Student: This site mixes oily side chains with charged ones. How does a binder cover the first kind without leaving the second short of partners? The target is the bacterial PTS system fructose-specific EIIABC component, possibly just one domain of it.

Target sequence: MKLSDFVIRDSIIVDMQATTKEAAIREMVQGLNASGYLPDSEVESVIRAILGREELGSTGIGMGVAVPHTRHATLTRLIGTVALSRRGVDFAALDGDPVNIFFLLVSPQNQPGDHLRALENISRHLKDERFVSFLRQADDKAQVVQVLEDADQNTL

Starting minibinder, 64 residues: PRSRRRRSARRRFLAFLVLILSRELNEFRDEISSNDDDNNDEDRELFPPYLEIIASFFFEVVND

This is the structural model for those sequences.
Amino acid sequence: MKLSDFVIRDSIIVDMQATTKEAAIREMVQGLNASGYLPDSEVESVIRAILGREELGSTGIGMGVAVPHTRHATLTRLIGTVALSRRGVDFAALDGDPVNIFFLLVSPQNQPGDHLRALENISRHLKDERFVSFLRQADDKAQVVQVLEDADQNTL
Amino acid sequence: PRSRRRRSARRRFLAFLVLILSRELNEFRDEISSNDDDNNDEDRELFPPYLEIIASFFFEVVND
Repeated sequence: MKLSDFVIRDSIIVDMQATTKEAAIREMVQGLNASGYLPDSEVESVIRAILGREELGSTGIGMGVAVPHTRHATLTRLIGTVALSRRGVDFAALDGDPVNIFFLLVSPQNQPGDHLRALENISRHLKDERFVSFLRQADDKAQVVQVLEDADQNTL
Repeated sequence: PRSRRRRSARRRFLAFLVLILSRELNEFRDEISSNDDDNNDEDRELFPPYLEIIASFFFEVVND
């Protein structure tokens, strides 16, 4: 599975406006909705599901990175987005620092294997310091897309 | 000291990533067990590769 299989390019946020955890999750989920990949009727339930997952333990894993995620009953395909925040978001990250890079993933409840494959893919690339560094430096959506494509091709 | 601080922050980052992945693996395992049918065989084949990825992250944490 590749990042390009589930990251919705039109939903990518280059400079997030939100500064708090709930607002950041809402901005990303609304981006998926605005891109046509999440129905209006599902927006609030997806936001609640992600926030519920966050209460079990923050996905702000440190070094300015967070991976908010959930599975959701009415989805029929994996969808995700990437969001950058220049000013930083108070996301209750485990290292106590603001978050600047988000990978959001929403998966169908009946496809738990694909959920794991997507999270494994995100995690493998997050291990690569160059991938994270190139995302931090991205100035626009096209540059974010290029980093994701280079990661998928192992050409970073 | 910069090198030591960078390695400590990276070690914590990888450890937290392992915790995230381990939680998702446990939830996946529990879900397969509760469904209790043969249609889960393809999903169960994810455990060995997924466990290798988690082990790889763990080796990097301990060898830092």

Tutor: Everything said here about binding comes from computed structures, not measurements. The binder lays two helices on the target. The first runs from a hydrophobic patch around target I61 to a polar cluster of R53, H69 and H115. The second follows the target helix bearing L116, E120 and K127.

Student: What does F13Y do in the binder's first helix?

Tutor: It is predicted to be tolerated, with no real change. Both rings nestle against target I61, G62, M63, V65 and L126. The tyrosine adds a hydrogen bond to the L126 backbone, perhaps only repaying the cost of taking its hydroxyl out of water. The parent sequence keeps F13.

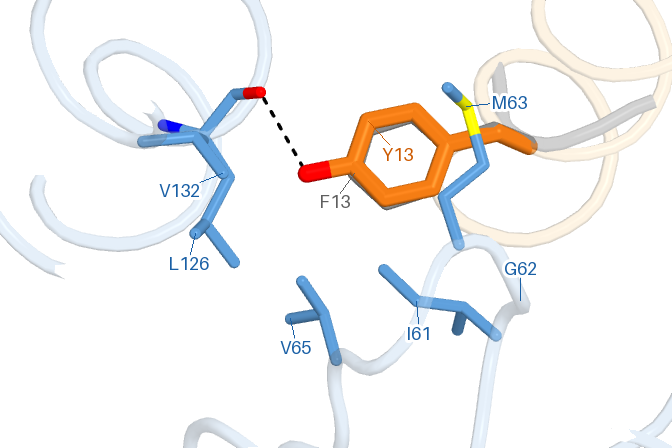
F13Y beside target I61, M63, V65 and L126, with the old side chain gray, the new one orange and the target's residues blue. These views use one predicted model apiece and draw its polar contacts as dashes; only those that persist from model to model count as bonds in the text.

Student: And I53T, in the second helix?

Tutor: The modelled interaction gets stronger. Isoleucine merely rests against target E120, whereas threonine keeps that contact and hydrogen-bonds to it. A hydroxyl probably suits a carboxylate neighbour better than pure hydrocarbon does. T53 joins the parent sequence.

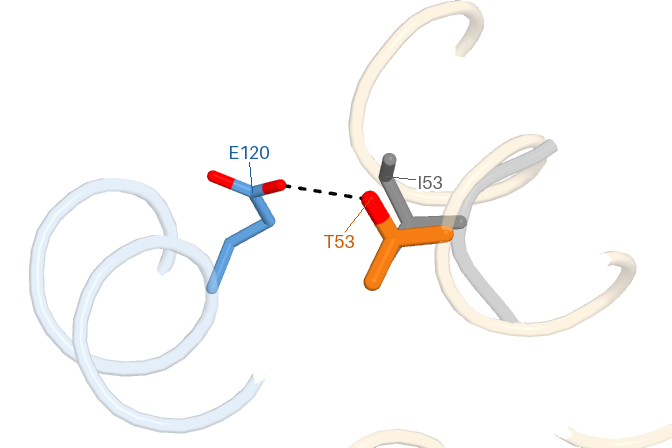
I53T next to target E120.

Student: What happens with L17K?

Tutor: A large predicted loss. Binder L17 lies against target I61, S123 and L126, and with lysine there the binder has no reliable placement. The likely trouble is a charge buried among neighbours that cannot neutralize it. L17 stays.

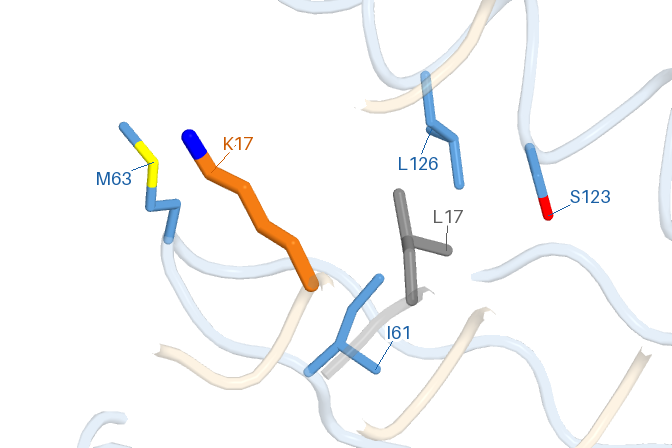
L17K laid onto the earlier design's pose, with target I61, M63, S123 and L126.

Student: How about R23D/E31V?

Tutor: The pair is predicted to be severely damaging and is dropped. Binder R23 sits near the like charge of target R53, so aspartate looks sensible on paper, while valine removes binder E31's salt bridge to target R71. No dependable complex emerges, and this step cannot apportion the blame.

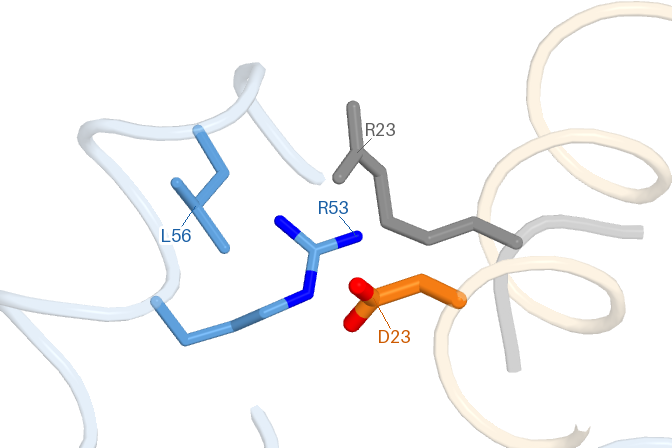
R23D, one mutation of the pair, near target R53 and L56.

Student: What about E31Y alone?

Tutor: It is expected neither to help nor to hurt. The bridge to target R71 goes, and the ring leans on target P112 instead. That bridge therefore seems replaceable, at least when another contact is on offer. The parent sequence retains E31.

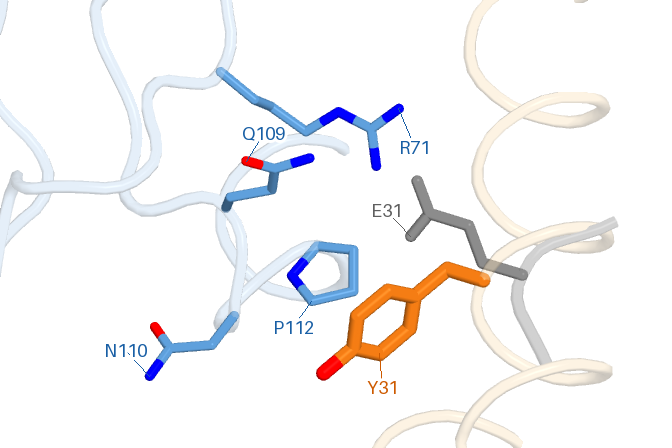
E31Y among target R71, Q109, N110 and P112.

Student: Where does L21M/L46I lead?

Tutor: To a predicted gain, and both mutations are carried forward. In the first helix, L21 meets target L119 and S123, while the flexible methionine meets E120 and S123. In the second, isoleucine keeps target L116 and R117 but lets go of G113. Binder R23 and E24 also settle against target R53 and H69, respectively. The fit may be better overall, but neither mutation can claim the credit alone.

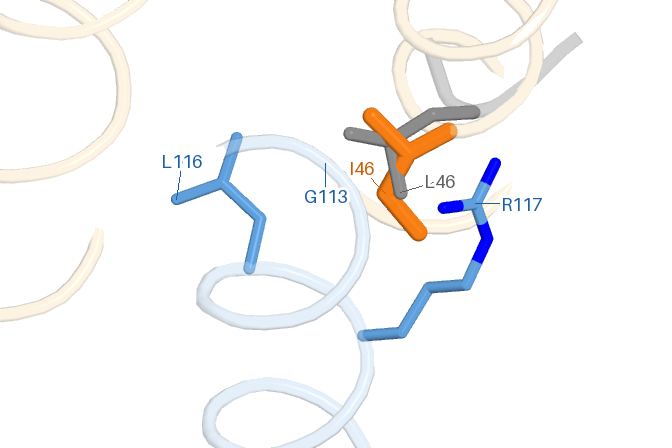
L46I, one mutation of the pair, with target G113, L116 and R117.

Student: And M21R/E60D?

Tutor: The modelled interaction gets much weaker, so neither is kept. In the parent sequence, M21 touches target E120 and S123, and binder E60 forms a salt bridge with target K127. The variant has no trustworthy position on the target. Arginine might pair with E120, but its bulky charged head may be hard to accommodate between the proteins. That is a guess, since both mutations arrive together.

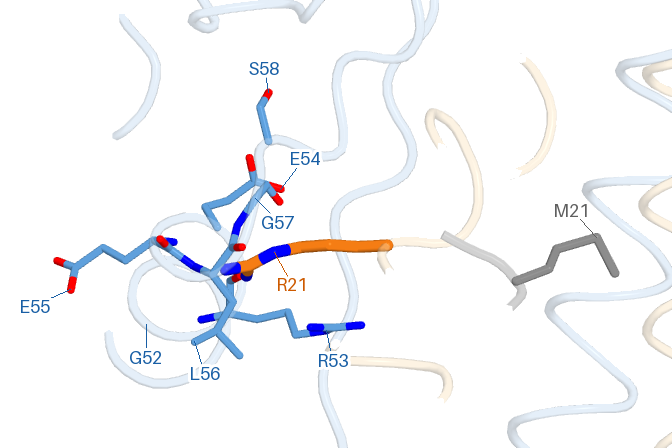
M21R laid onto the earlier design's pose, with the target stretch from G52 to S58.

Student: What comes of D43V/I46L?

Tutor: No appreciable predicted change, and the parent sequence stands. Binder D43 touches target G113, whereas valine finds no lasting partner. The restored leucine regains G113 alongside L116 and R117, and binder E42 swaps a backbone hydrogen bond to target R117 for a salt bridge. This end of the second helix appears to allow alternative arrangements.

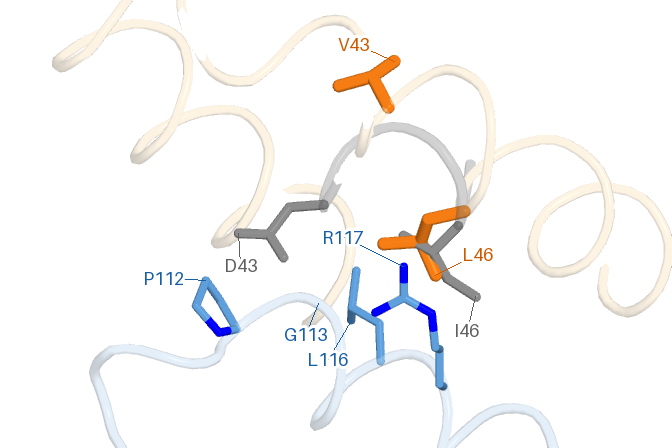
I46L and D43V with target P112, G113, L116 and R117.

Student: What does E24Q do?

Tutor: It is expected to hurt badly. Binder E24 forms a salt bridge with target R53, hydrogen-bonds to H69 and H115, and lies against L119. Glutamine is nearly the same shape, yet leaves the binder without a credible docking position. This suggests that the cluster needs the negative charge, with both oxygens available to accept hydrogen bonds. E24 stays.

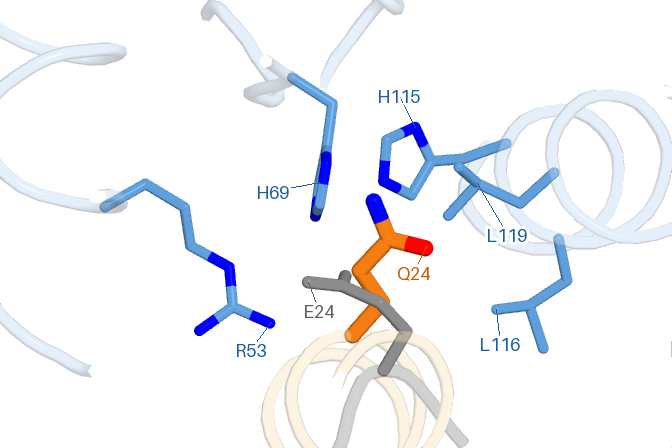
E24Q laid onto the earlier design's pose, with target R53, H69, H115, L116 and L119.

Student: And I20L/E60D?

Tutor: This pair is predicted to be tolerated, without improving on the parent sequence, which stays. Leucine keeps isoleucine's contacts with target T59 and I61 and adds H69, while the shorter aspartate still bridges to target K127. Binder E24 loses its hydrogen bond to target H115, and binder R23 eases away from target R53. Since D60 is acceptable here, M21R becomes the likelier cause of the earlier loss.

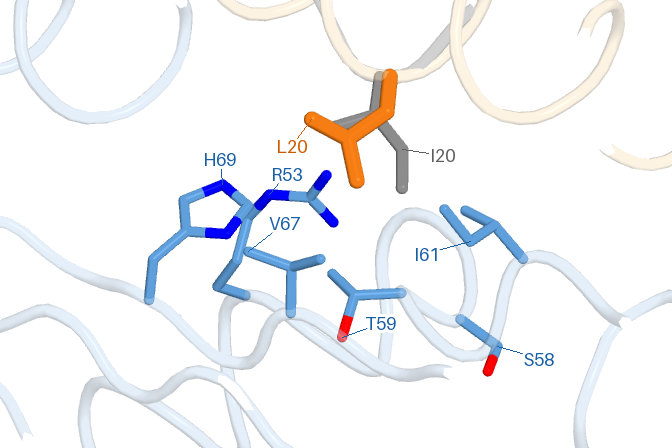
I20L, one mutation of the pair, near target T59, I61, V67 and H69.

Student: How does L14E fare?

Tutor: It brings a predicted loss and is discarded. Binder L14 rests against target K127, but glutamate hardly reaches that residue and forms no salt bridge. Binder S56 gains a hydrogen bond to K127, while binder F57 loses target S123. Lysine has a long hydrocarbon stem, and covering it seems more useful here than placing an opposite charge nearby.

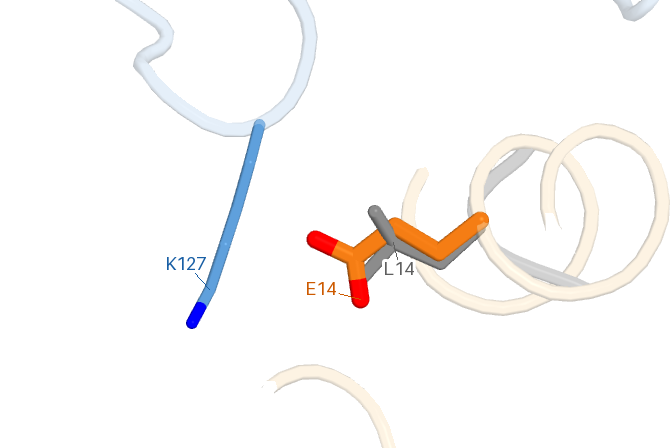
L14E beside target K127.

Student: What about Y50I?

Tutor: The modelled interaction weakens, so Y50 remains. Both side chains touch target L116 and E120, so the partners alone do not explain it. The broad ring may cover them better. There are shifts elsewhere too: binder M21 and I46 pick up target L119 and G113, while binder E24 and E42 lose hydrogen bonds to target H115 and R117.

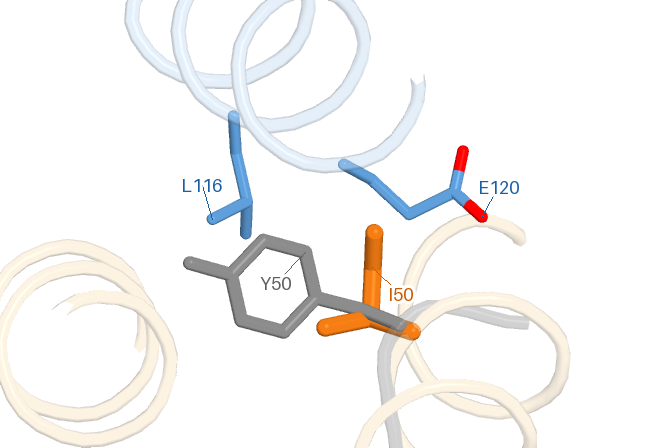
Y50I with target L116 and E120.

Student: What does F13Y do in the present parent sequence?

Tutor: Again it is predicted to be neutral, and it is not adopted. The ring keeps the same neighbours, and the hydrogen bond to the target L126 backbone reappears, while binder R23 slips off target R53. An added hydrogen bond need not bring a net benefit.

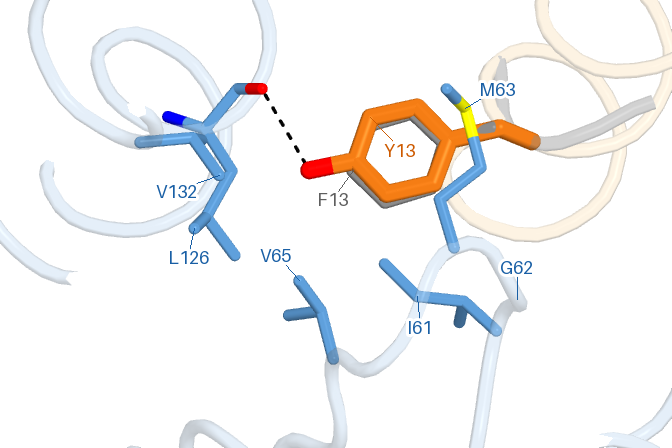
F13Y with target I61, G62, M63, V65, L126 and V132.

Student: And F13W?

Tutor: That is a large predicted loss. Tryptophan still touches target I61, G62, M63 and L126 but misses V65. The double ring is probably too wide to seat itself as phenylalanine and tyrosine do. F13 is retained.

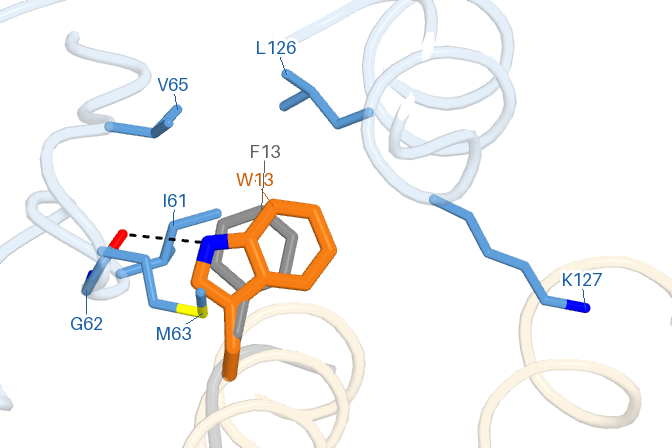
F13W among target I61, G62, M63, V65, L126 and K127.

Student: What is the result of M21A/E31D?

Tutor: It is predicted to be very damaging, and the parent sequence is unchanged. No convincing bound arrangement remains. Alanine removes most of the side chain that meets target E120 and S123, and aspartate shortens the reach toward target R71. Since E31Y does without that bridge, a gap at binder position 21 is plausible, though neither mutation is isolated.

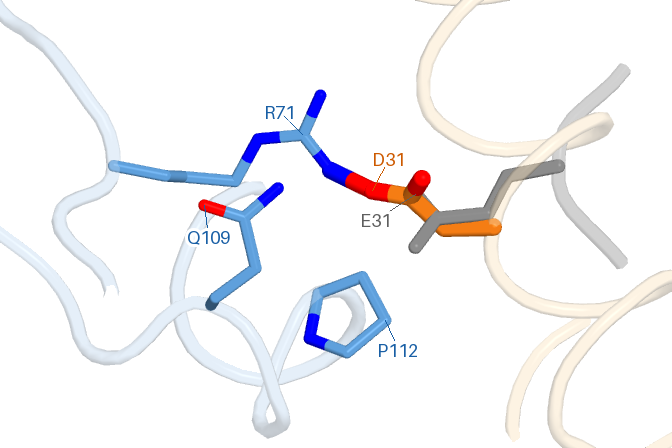
E31D, one mutation of the pair, with target R71, Q109 and P112.

Student: How about F13H/F28Y?

Tutor: Together they are expected to hurt, and neither is kept. Histidine hydrogen-bonds to the backbones of target I61 and L126 but gives up the snug contacts with G62, V65 and L126. At the helix's other end, Y28 keeps target P112 and L116 but loses G113. Binder R10 also shifts away from target E129 and toward the like charge of K127. Poorer hydrophobic coverage may be responsible, from either mutation or both.

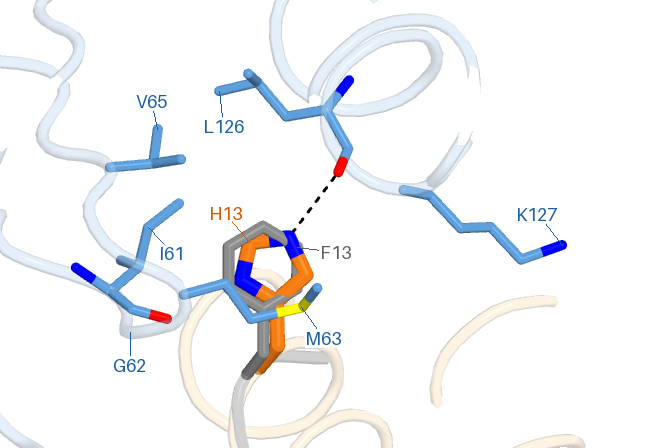
F13H, one mutation of the pair, with target I61, G62, M63, V65, L126 and K127.

Student: And F57I?

Tutor: It is predicted to be advantageous and enters the parent sequence. Binder F57 spans target S123, R124 and K127, whereas isoleucine touches only K127. The contacts do not explain the gain, though the ring may be an awkward fit against these polar residues.

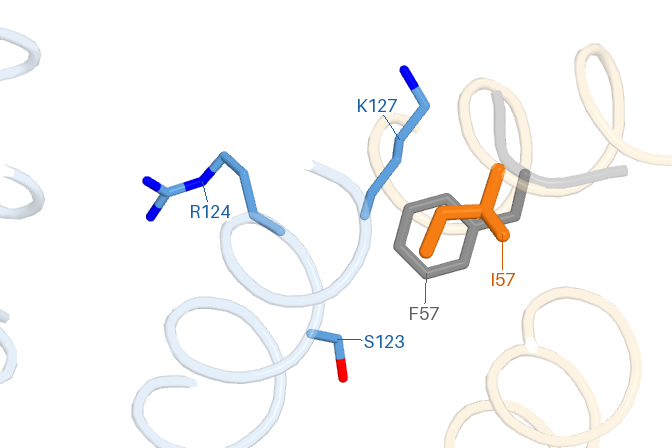
F57I beside target S123, R124 and K127.

Student: Which design comes out best overall?

Tutor: The one carrying L21M/L46I/I53T/F57I. Its modelled interaction is much stronger than the starting design's, and its interface is predicted with confidence.

Final sequence: PRSRRRRSARRRFLAFLVLIMSRELNEFRDEISSNDDDNNDEDREIFPPYLETIASIFFEVVND

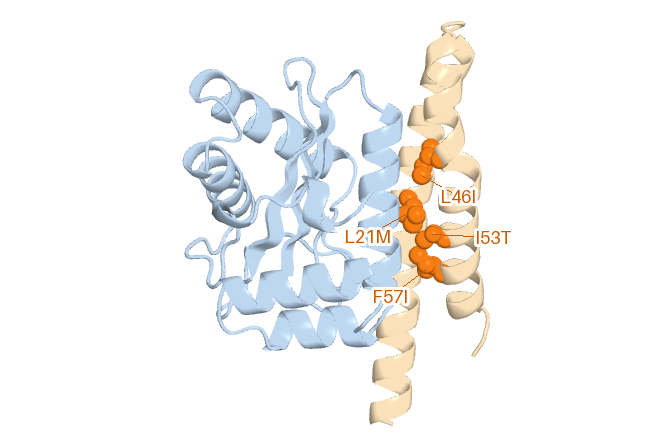
The whole final complex, with the target pale blue, the binder pale orange and the side chains that differ from the start as orange spheres.

Student: So what does this target want from a binder?

Tutor: The predictions favor a first helix that is hydrophobic along the target's I61 patch and acidic at its R53, H69 and H115 cluster. That means phenylalanine or tyrosine at binder position 13, leucine at 17, isoleucine or leucine at 20, and glutamate at 24. Leucine at 14 covers target K127, and 21 seems to suit a sizeable uncharged side chain such as methionine.

On the binder's second helix, they favor tyrosine at 50 over target L116, threonine at 53 to hydrogen-bond with target E120, and isoleucine rather than phenylalanine at 57. Binder positions 31, 43, 46 and 60 accept some substitutions.

The predictions argue against tryptophan at binder position 13, glutamate at 14, lysine at 17, loss of the charge at 24, and isoleucine at 50. With less certainty, because they appear only in pairs of mutations, histidine at 13, arginine or alanine at 21, and aspartate at 23 are also best avoided.